# A minibinder for a SnoaL-like domain

Our target is a SnoaL-like domain-containing protein from Erythrobacteraceae, or possibly a single domain of it. The site lies across its beta strands and nearby loops.

Here is the target sequence: MSQDIRTLTHAYITAFHNRDIEGVAALMHEDFVLTDPENEALGPRETVLRFISGLFERAGTTLTFLPRTVLVDGARSVIEFGLTIDQDYLEGIDLIEWQDGRMISMRAHLTQRNQQIRERDH

And here is the 65-residue starting binder: MSRFDKLIKTIKESGLSKEVIIIVLRIFIRLLGGLVERNIIKKDDSYKKIKDKFEKLIEEYKKKQ

In silico complex, binder last:
């Protein structure tokens, strides 16, 4: 498996964008941990895959995950992205740590959601 | 710890190089400005305070060896 972090990062972007859960899984270390605004250290890999599968299912007709900036720094990469899930649009940054050609850690920071549709009990 | 304090802590503890950290902080300033431009948040004292925190941090990293 390639150790080119840029290629691996783009493979992740492509897999996520296409709802390719198997492609996403192939890029995750078995000990993978995800931290985002709603999840403090969600893991390991199978738990995160269930979370992502749920997101892919809830996305309905539209899911896009598009990079604006990709930075590589040693065994780490950063994705500045736009994310559309159904009718919600978010921008953010994923900070990824790679080990042995697989993601071992991701810290995601998303901007405020654009809620153009409807507020439901929040 | 506020959401922005958590972000700053994550960046500081990231293991990223000084040069990449500066770029990431500039990206966050741009993202924040985009929210103002799209009228998702107001250009108010809260916005200016957050922006100032990021700008101050950029200057701190520029001064590091």
């Amino acid at each position: 498996m390639s150790q080119d972090i840029r290629t691996l990062t783009h493979a992740y972007i492509t897999a996520f964008h296409n709802r390719d859960i198997e492609g996403v899984a192939a890029l995750m270390h078995e000990d993978f941990v995800l931290t985002d605004p709603e999840n403090e250290a969600l893991g390991p890999r199978e738990t995160v895959l269930r979370f992502i599968s749920g997101l892919f299912e809830r996305a309905g007709t539209t899911l896009t995950f598009l990079p604006r900036t990709v930075l590589v720094d040693g065994a780490r990469s950063v994705i500045e992205f736009g994310l559309t899930i159904d009718q919600d649009y978010l921008e953010g940054i994923d900070l990824i740590e790679w080990q042995d050609g697989r993601m071992i850690s991701m810290r995601a920071h998303l901007t405020q959601r654009n809620q153009q549709i409807r507020e439901r009990d929040h | 710890m506020s959401r922005f304090d958590k972000l700053i802590k994550t960046i500081k503890e990231s293991g990223l190089s000084k040069e990449v950290i500066i770029i990431v902080l500039r990206i966050f300033i741009r993202l924040l400005g985009g929210l103002v431009e799209r009228n998702i948040i107001k250009k108010d004292d809260s916005y200016k305070k957050i922006k100032d925190k990021f700008e101050k941090l950029i200057e701190e990293y520029k001064k590091k060896q």

On the target, Leu71, Val78 and Ile93 offer nonpolar surface among the charged Asp73, Arg76, Glu80 and Glu91. The binder covers this area with its first two helices and the loop between them.

All structures and outcomes here are predicted, and none is measured. A script makes each variant by changing the best binder so far, which we'll call the template.

## The helices over the sheet

We begin with p.Lys6Pro and p.Phe28Leu. Lys6, in helix 1, grazes target His109, while Phe28, in helix 2, lies against target Ile93 and His109. The variant comes out ahead in the prediction and becomes the template. Pro6 has no lasting contact, Leu28 keeps Ile93, and binder Leu31 now reaches target Gly92. The smaller leucine may let helix 2 settle closer, though either change could be responsible.

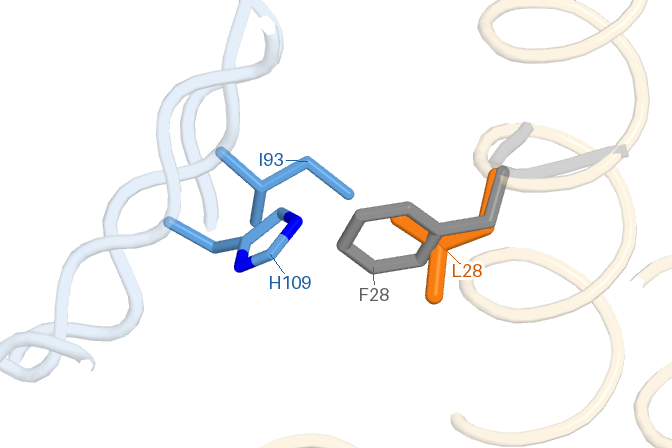
Here is p.Phe28Leu by target Ile93 and His109, with the old side chain gray, the new one orange and target residues blue. In every panel, a dashed line is a polar contact in that particular model; the description keeps to bonds found in a majority of the models.

Next come p.Thr10Ser and p.Val20Thr. Thr10 rests on target Arg107, and Val20 on target Leu71 and Asp73. The modelled interaction gets stronger, so both changes join the template. Ser10 hydrogen-bonds to target His109, and Thr20 to Asp73. Binder Pro6 also meets target Pro37, though Leu31 leaves target Gly92. Pairing small hydroxyl groups with polar partners plausibly explains the gain.

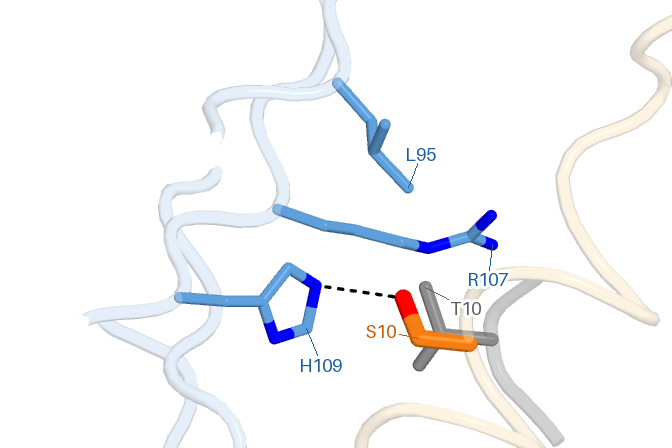
We see p.Thr10Ser beside target Leu95, Arg107 and His109.

## Along helix 2

Now take p.Leu35Ile and p.Ile40Val. Leu35 sits against target Thr111 and Gln112, and Ile40, in the following loop, brushes Gln112. This pair is predicted to destabilize the complex greatly. Ile35 keeps only Thr111, Val40 has no stable partner, and binder Arg3 and Leu31 both lose Thr111. Perhaps isoleucine, which branches near the backbone, fits this target loop poorly, but the shorter Val40 may contribute too.

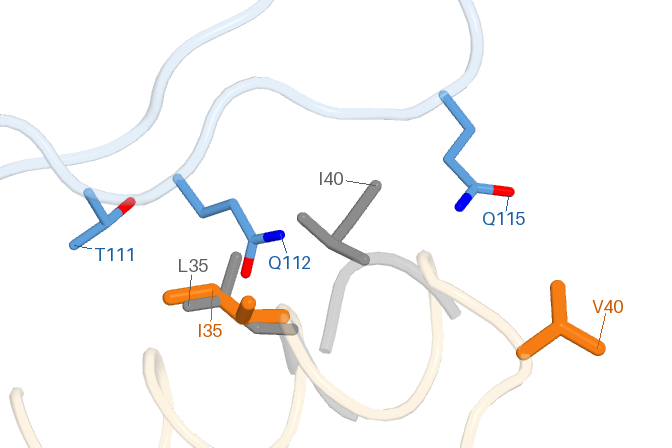
This view shows p.Leu35Ile and p.Ile40Val near target Thr111, Gln112 and Gln115.

With p.Leu7Ile and p.Ile27Glu, we change a leucine lying on target His109 and an isoleucine lying on target Thr69 and Glu80. The variant falls far behind in the prediction. Ile7 still meets His109, but Glu27 loses Thr69 and sets its negative charge beside Glu80. Repulsion between the acids is a likely cause.

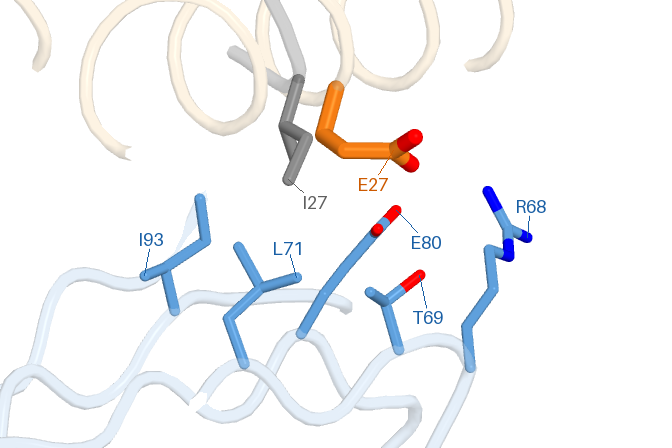
Target Arg68, Thr69 and Glu80 appear around p.Ile27Glu.

Another variant combines p.Ile27Arg, again over target Thr69 and Glu80, with p.Leu35Asp, where leucine covers target Thr111 and Gln112. Here the modelled interaction gets much weaker. The binder cannot be placed reliably, so we have no new contacts to read. Charging two nonpolar interface positions may simply cost too much packing.

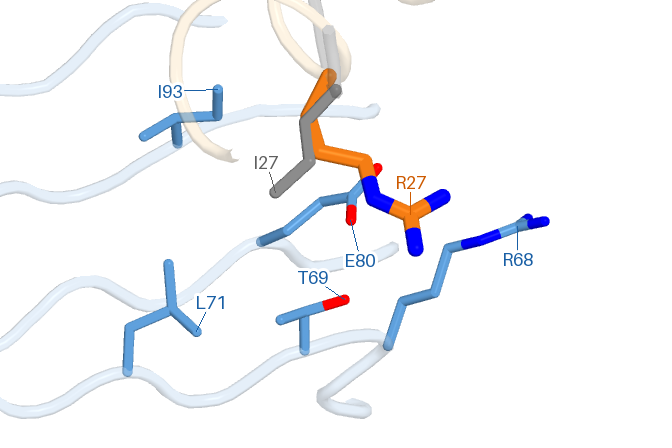
Here p.Ile27Arg is drawn with target Thr69, Glu80 and Ile93.

Consider p.Gly33Glu in helix 2 and p.Ser46Asp in helix 3, where neither original residue stays in touch with the target. The pair comes out behind in the prediction. The new acids find no partner either, yet binder Arg3, Pro6 and Ser10 lose contacts. Nothing local explains this.

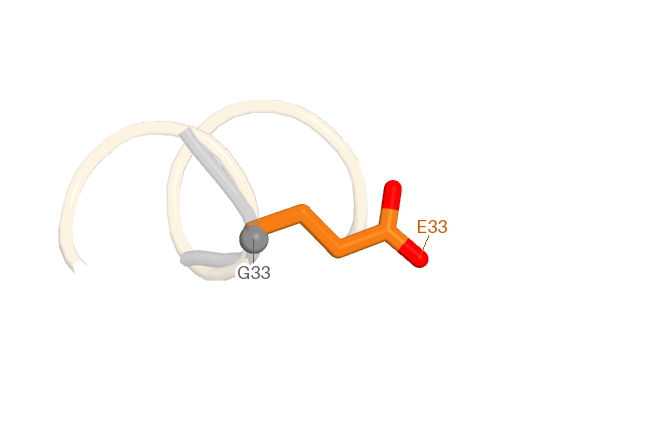
This is p.Gly33Glu, with no target residue near enough to draw.

## The salt bridges and the N-terminus

We turn to p.Arg3Leu and p.Arg38Glu. Arg3, just before helix 1, hydrogen-bonds to the backbone of target Thr111. Arg38, in helix 2, leans on target Tyr89 and forms a salt bridge with Glu91. A large destabilization of the complex is predicted. Leu3 only skims target His109, and Glu38 pairs with target Arg118 instead. That new bridge apparently cannot replace what the two arginines provide.

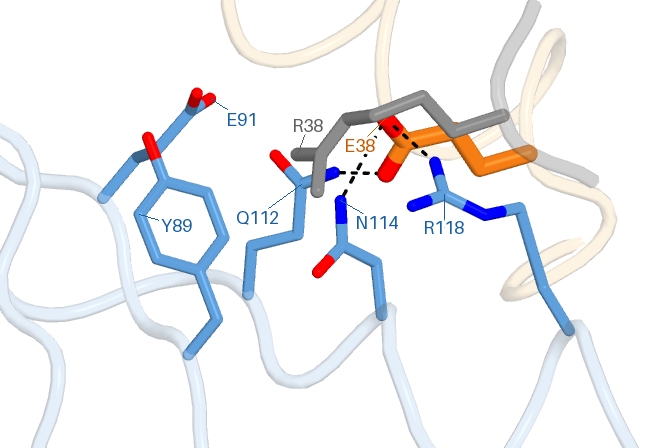
We see p.Arg38Glu among target Tyr89, Glu91 and Arg118.

Then we have p.Glu13Arg and p.Arg30Lys. Glu13, in helix 1, just reaches target Arg107, while Arg30, in helix 2, bridges to target Glu80 near the target's like-charged Arg68. The modelled interaction gets weaker. Arg13 holds no contact, and Lys30 keeps the bridge, but the binder shifts: its Ser10 trades target His109 for Arg107, and its Gly15 loses target Arg76. A positive charge near Arg107 might prompt the shift, as might the shorter lysine.

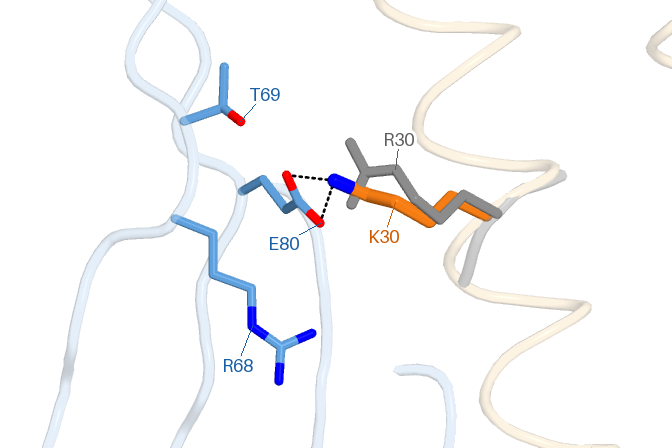
Target Arg68, Thr69 and Glu80 are shown with p.Arg30Lys.

The next pair is p.Arg3Lys and p.Leu28Ile, replacing the arginine bonded to target Thr111 and the leucine resting on target Ile93. The prediction is essentially level, and we keep the template. Ile28 still meets Ile93, while Lys3 has no persistent contact. So that hydrogen bond may be dispensable when position 3 stays positive.

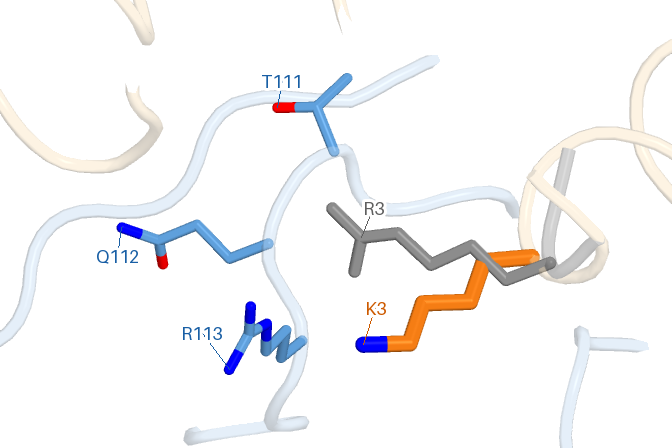
Here is p.Arg3Lys near target Thr111, Gln112 and Arg113.

Now we pair p.Arg3Ala with p.Ser17Asn. Arg3 has its bond to target Thr111, and Ser17, in the loop before helix 2, holds target Asp73 through backbone and side chain. These changes are predicted to destabilize the complex. Asn17 preserves both bonds, but Ala3 only brushes target Glu38, and binder Ser10 loses its bond to target His109. Removing the arginine seems the likelier cause.

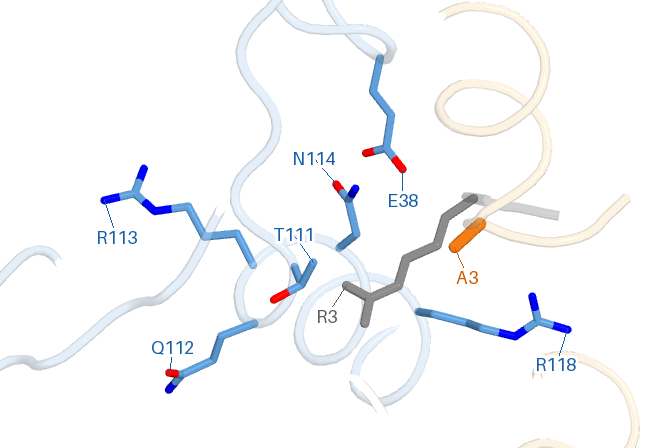
This view places p.Arg3Ala beside target Glu38 and Thr111.

In p.Arg3Met with p.Ile27Gln, the outgoing arginine again bonds to target Thr111, and the isoleucine covers target Thr69 and Glu80. The prediction puts this variant far behind. Met3 lies against target Leu110 and Thr111, while Gln27 hydrogen-bonds to Thr69 but leaves Glu80. Acidic, basic and neutral polar residues at position 27 have now all accompanied large losses. That suggests a need for nonpolar packing, although each comes with a second change.

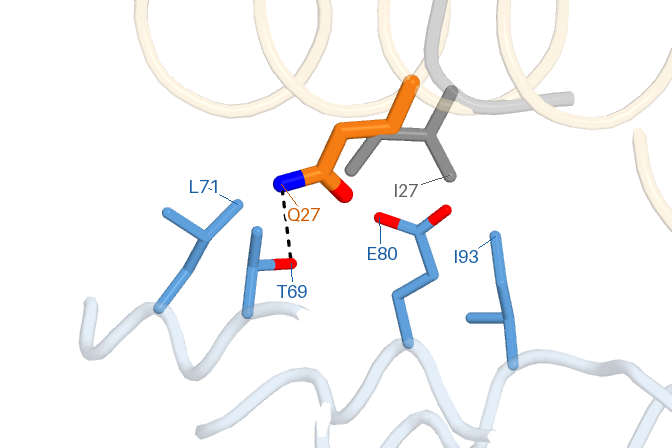
We see p.Ile27Gln with target Thr69, Leu71, Glu80 and Ile93.

## The two ends of the interface

Around the loop joining the helices, we have p.Ser17Glu and p.Ile23Val. Ser17 bonds to target Asp73, and Ile23, in helix 2, rests on target Leu71. The modelled interaction is about unchanged, so the template stays. Glu17 keeps the backbone bond despite bringing like charges together, and Val23 still reaches Leu71. The backbone may matter more than the side chain at position 17.

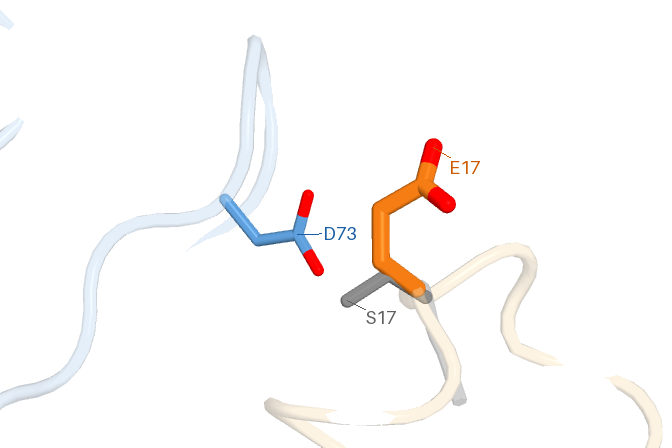
Target Asp73 is drawn beside p.Ser17Glu.

At the other end, p.Arg3Gln alone replaces the arginine bonded to target Thr111. It comes out behind in the prediction. Gln3 finds no regular partner, binder Pro6 leaves target Pro37, and binder Leu31 leaves Thr111. Set beside the lysine variant, this suggests that positive charge helps here in a way polarity alone does not.

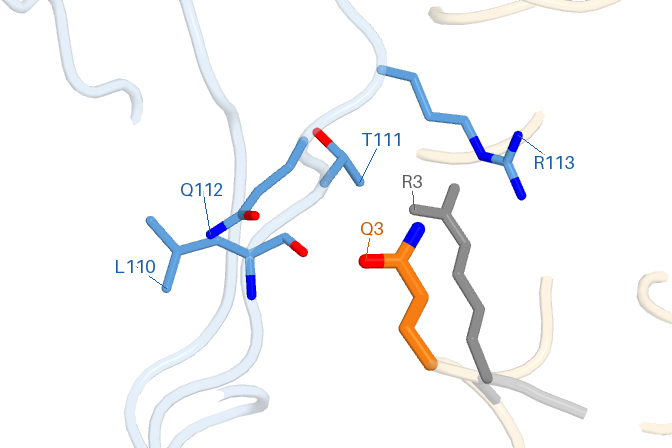
Here p.Arg3Gln appears with target Leu110, Thr111, Gln112 and Arg113.

Back on helix 2, p.Ile23Trp changes the residue covering target Leu71. This is predicted to destabilize the complex severely. Tryptophan hardly reaches Leu71, and although binder Arg30 and Arg38 gain contacts, Ser10 and Gly15 lose their hydrogen bonds to target His109 and Arg76. Since valine seems tolerated, the bulky ring probably upsets how the binder sits.

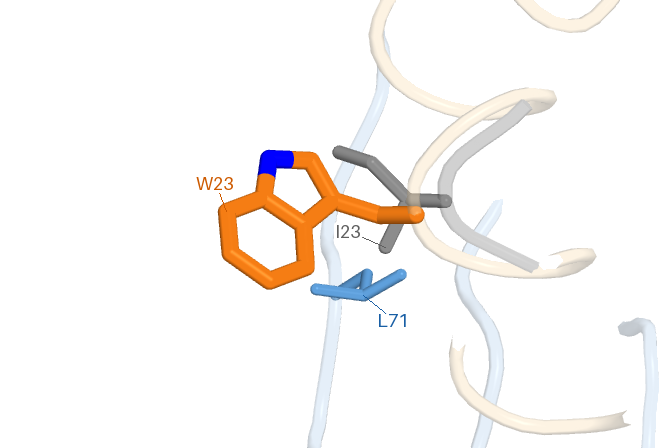
This is p.Ile23Trp next to target Leu71.

## The start of helix 1

Now p.Leu7Arg replaces the leucine lying against target His109. The modelled interaction weakens. Arg7 still meets His109, and binder Leu16 and Leu31 gain packing, but Arg3 loses its bond to target Thr111. A long, positive side chain may disturb that nearby arginine.

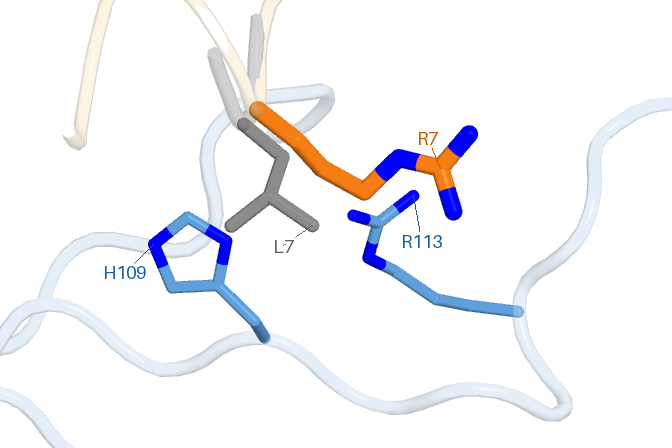
Target His109 and Arg113 are shown with p.Leu7Arg.

With p.Arg3His, we revisit the residue bonded to the backbone of target Thr111. The prediction places this variant behind the template. His3 makes no lasting contact, and binder Pro6, Ser10 and Gly15 all lose interactions. Histidine is shorter and mostly neutral, which fits a preference for a long, positive side chain here.

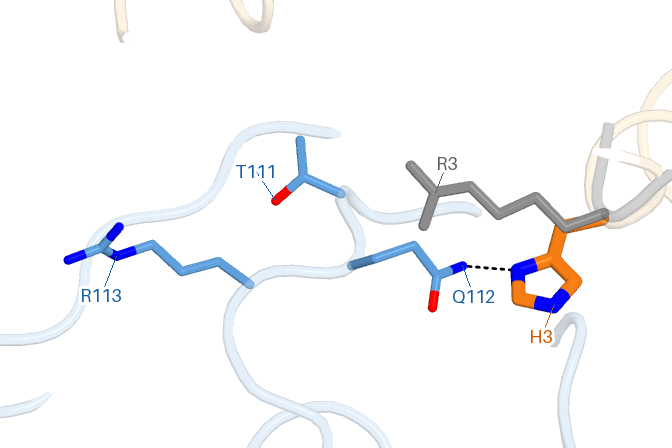
We see p.Arg3His near target Thr111, Gln112 and Arg113.

Then p.Leu7Ala changes the leucine on target His109. It is predicted to stabilize the complex, and it enters the template. Ala7 keeps His109, while binder Phe4 gains target Thr111, Leu31 gains target Gly92, and Arg38 hydrogen-bonds to target Gln112. Binder Leu28 loses target Ile93. The small methyl group probably lets this end of the binder sit closer.

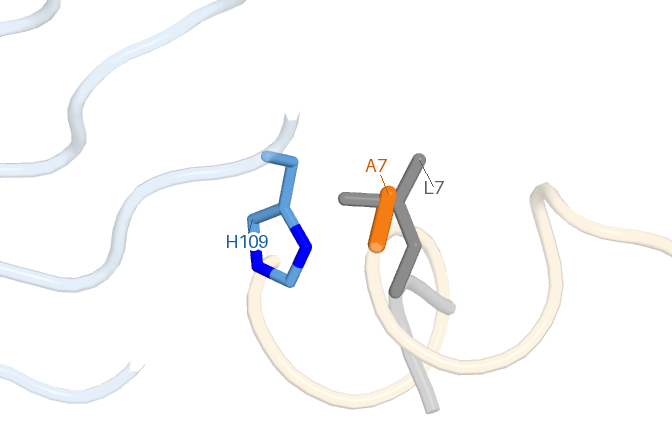
Here is p.Leu7Ala beside target His109.

## The whole interface

That variant is the best overall, carrying p.Lys6Pro, p.Leu7Ala, p.Thr10Ser, p.Val20Thr and p.Phe28Leu. It comes out far ahead of the starting binder in the prediction, with a confidently modelled interface.

Its sequence is: MSRFDPAIKSIKESGLSKETIIIVLRILIRLLGGLVERNIIKKDDSYKKIKDKFEKLIEEYKKKQ

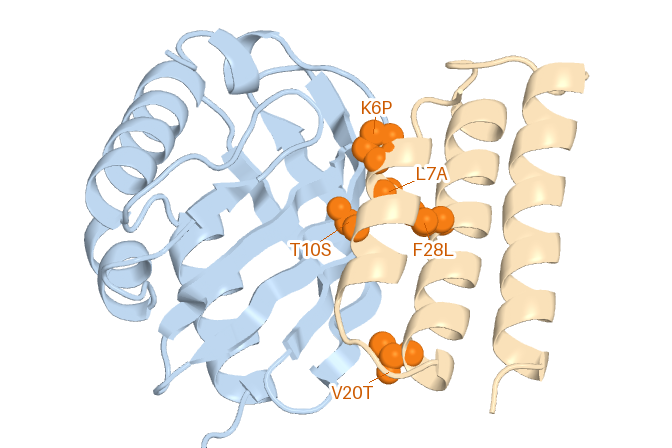
The whole complex shows the target in pale blue, the binder in pale orange and the changed side chains as orange spheres.

So what does this target want? Along binder helix 1, the predictions favor small residues facing target His109: alanine at 7 and, on evidence from a paired change, serine at 10. Just upstream, they favor arginine or lysine at 3. The binder's backbone at 14, 15 and 17 bonds to target Arg76 and Asp73, with a hydroxyl at 20 adding a bond to Asp73.

Along helix 2, the favored designs keep moderately sized aliphatic side chains at 23, 24, 27, 28 and 31, leucine at 35, and arginines at 30 and 38 opposite target Glu80 and Glu91. The predictions argue against a bulky ring at 23, arginine at 7 and a neutral residue at 3. Less certainly, since these changes come in pairs, they also disfavor polar or charged residues at 27 and acids at 35 or 38.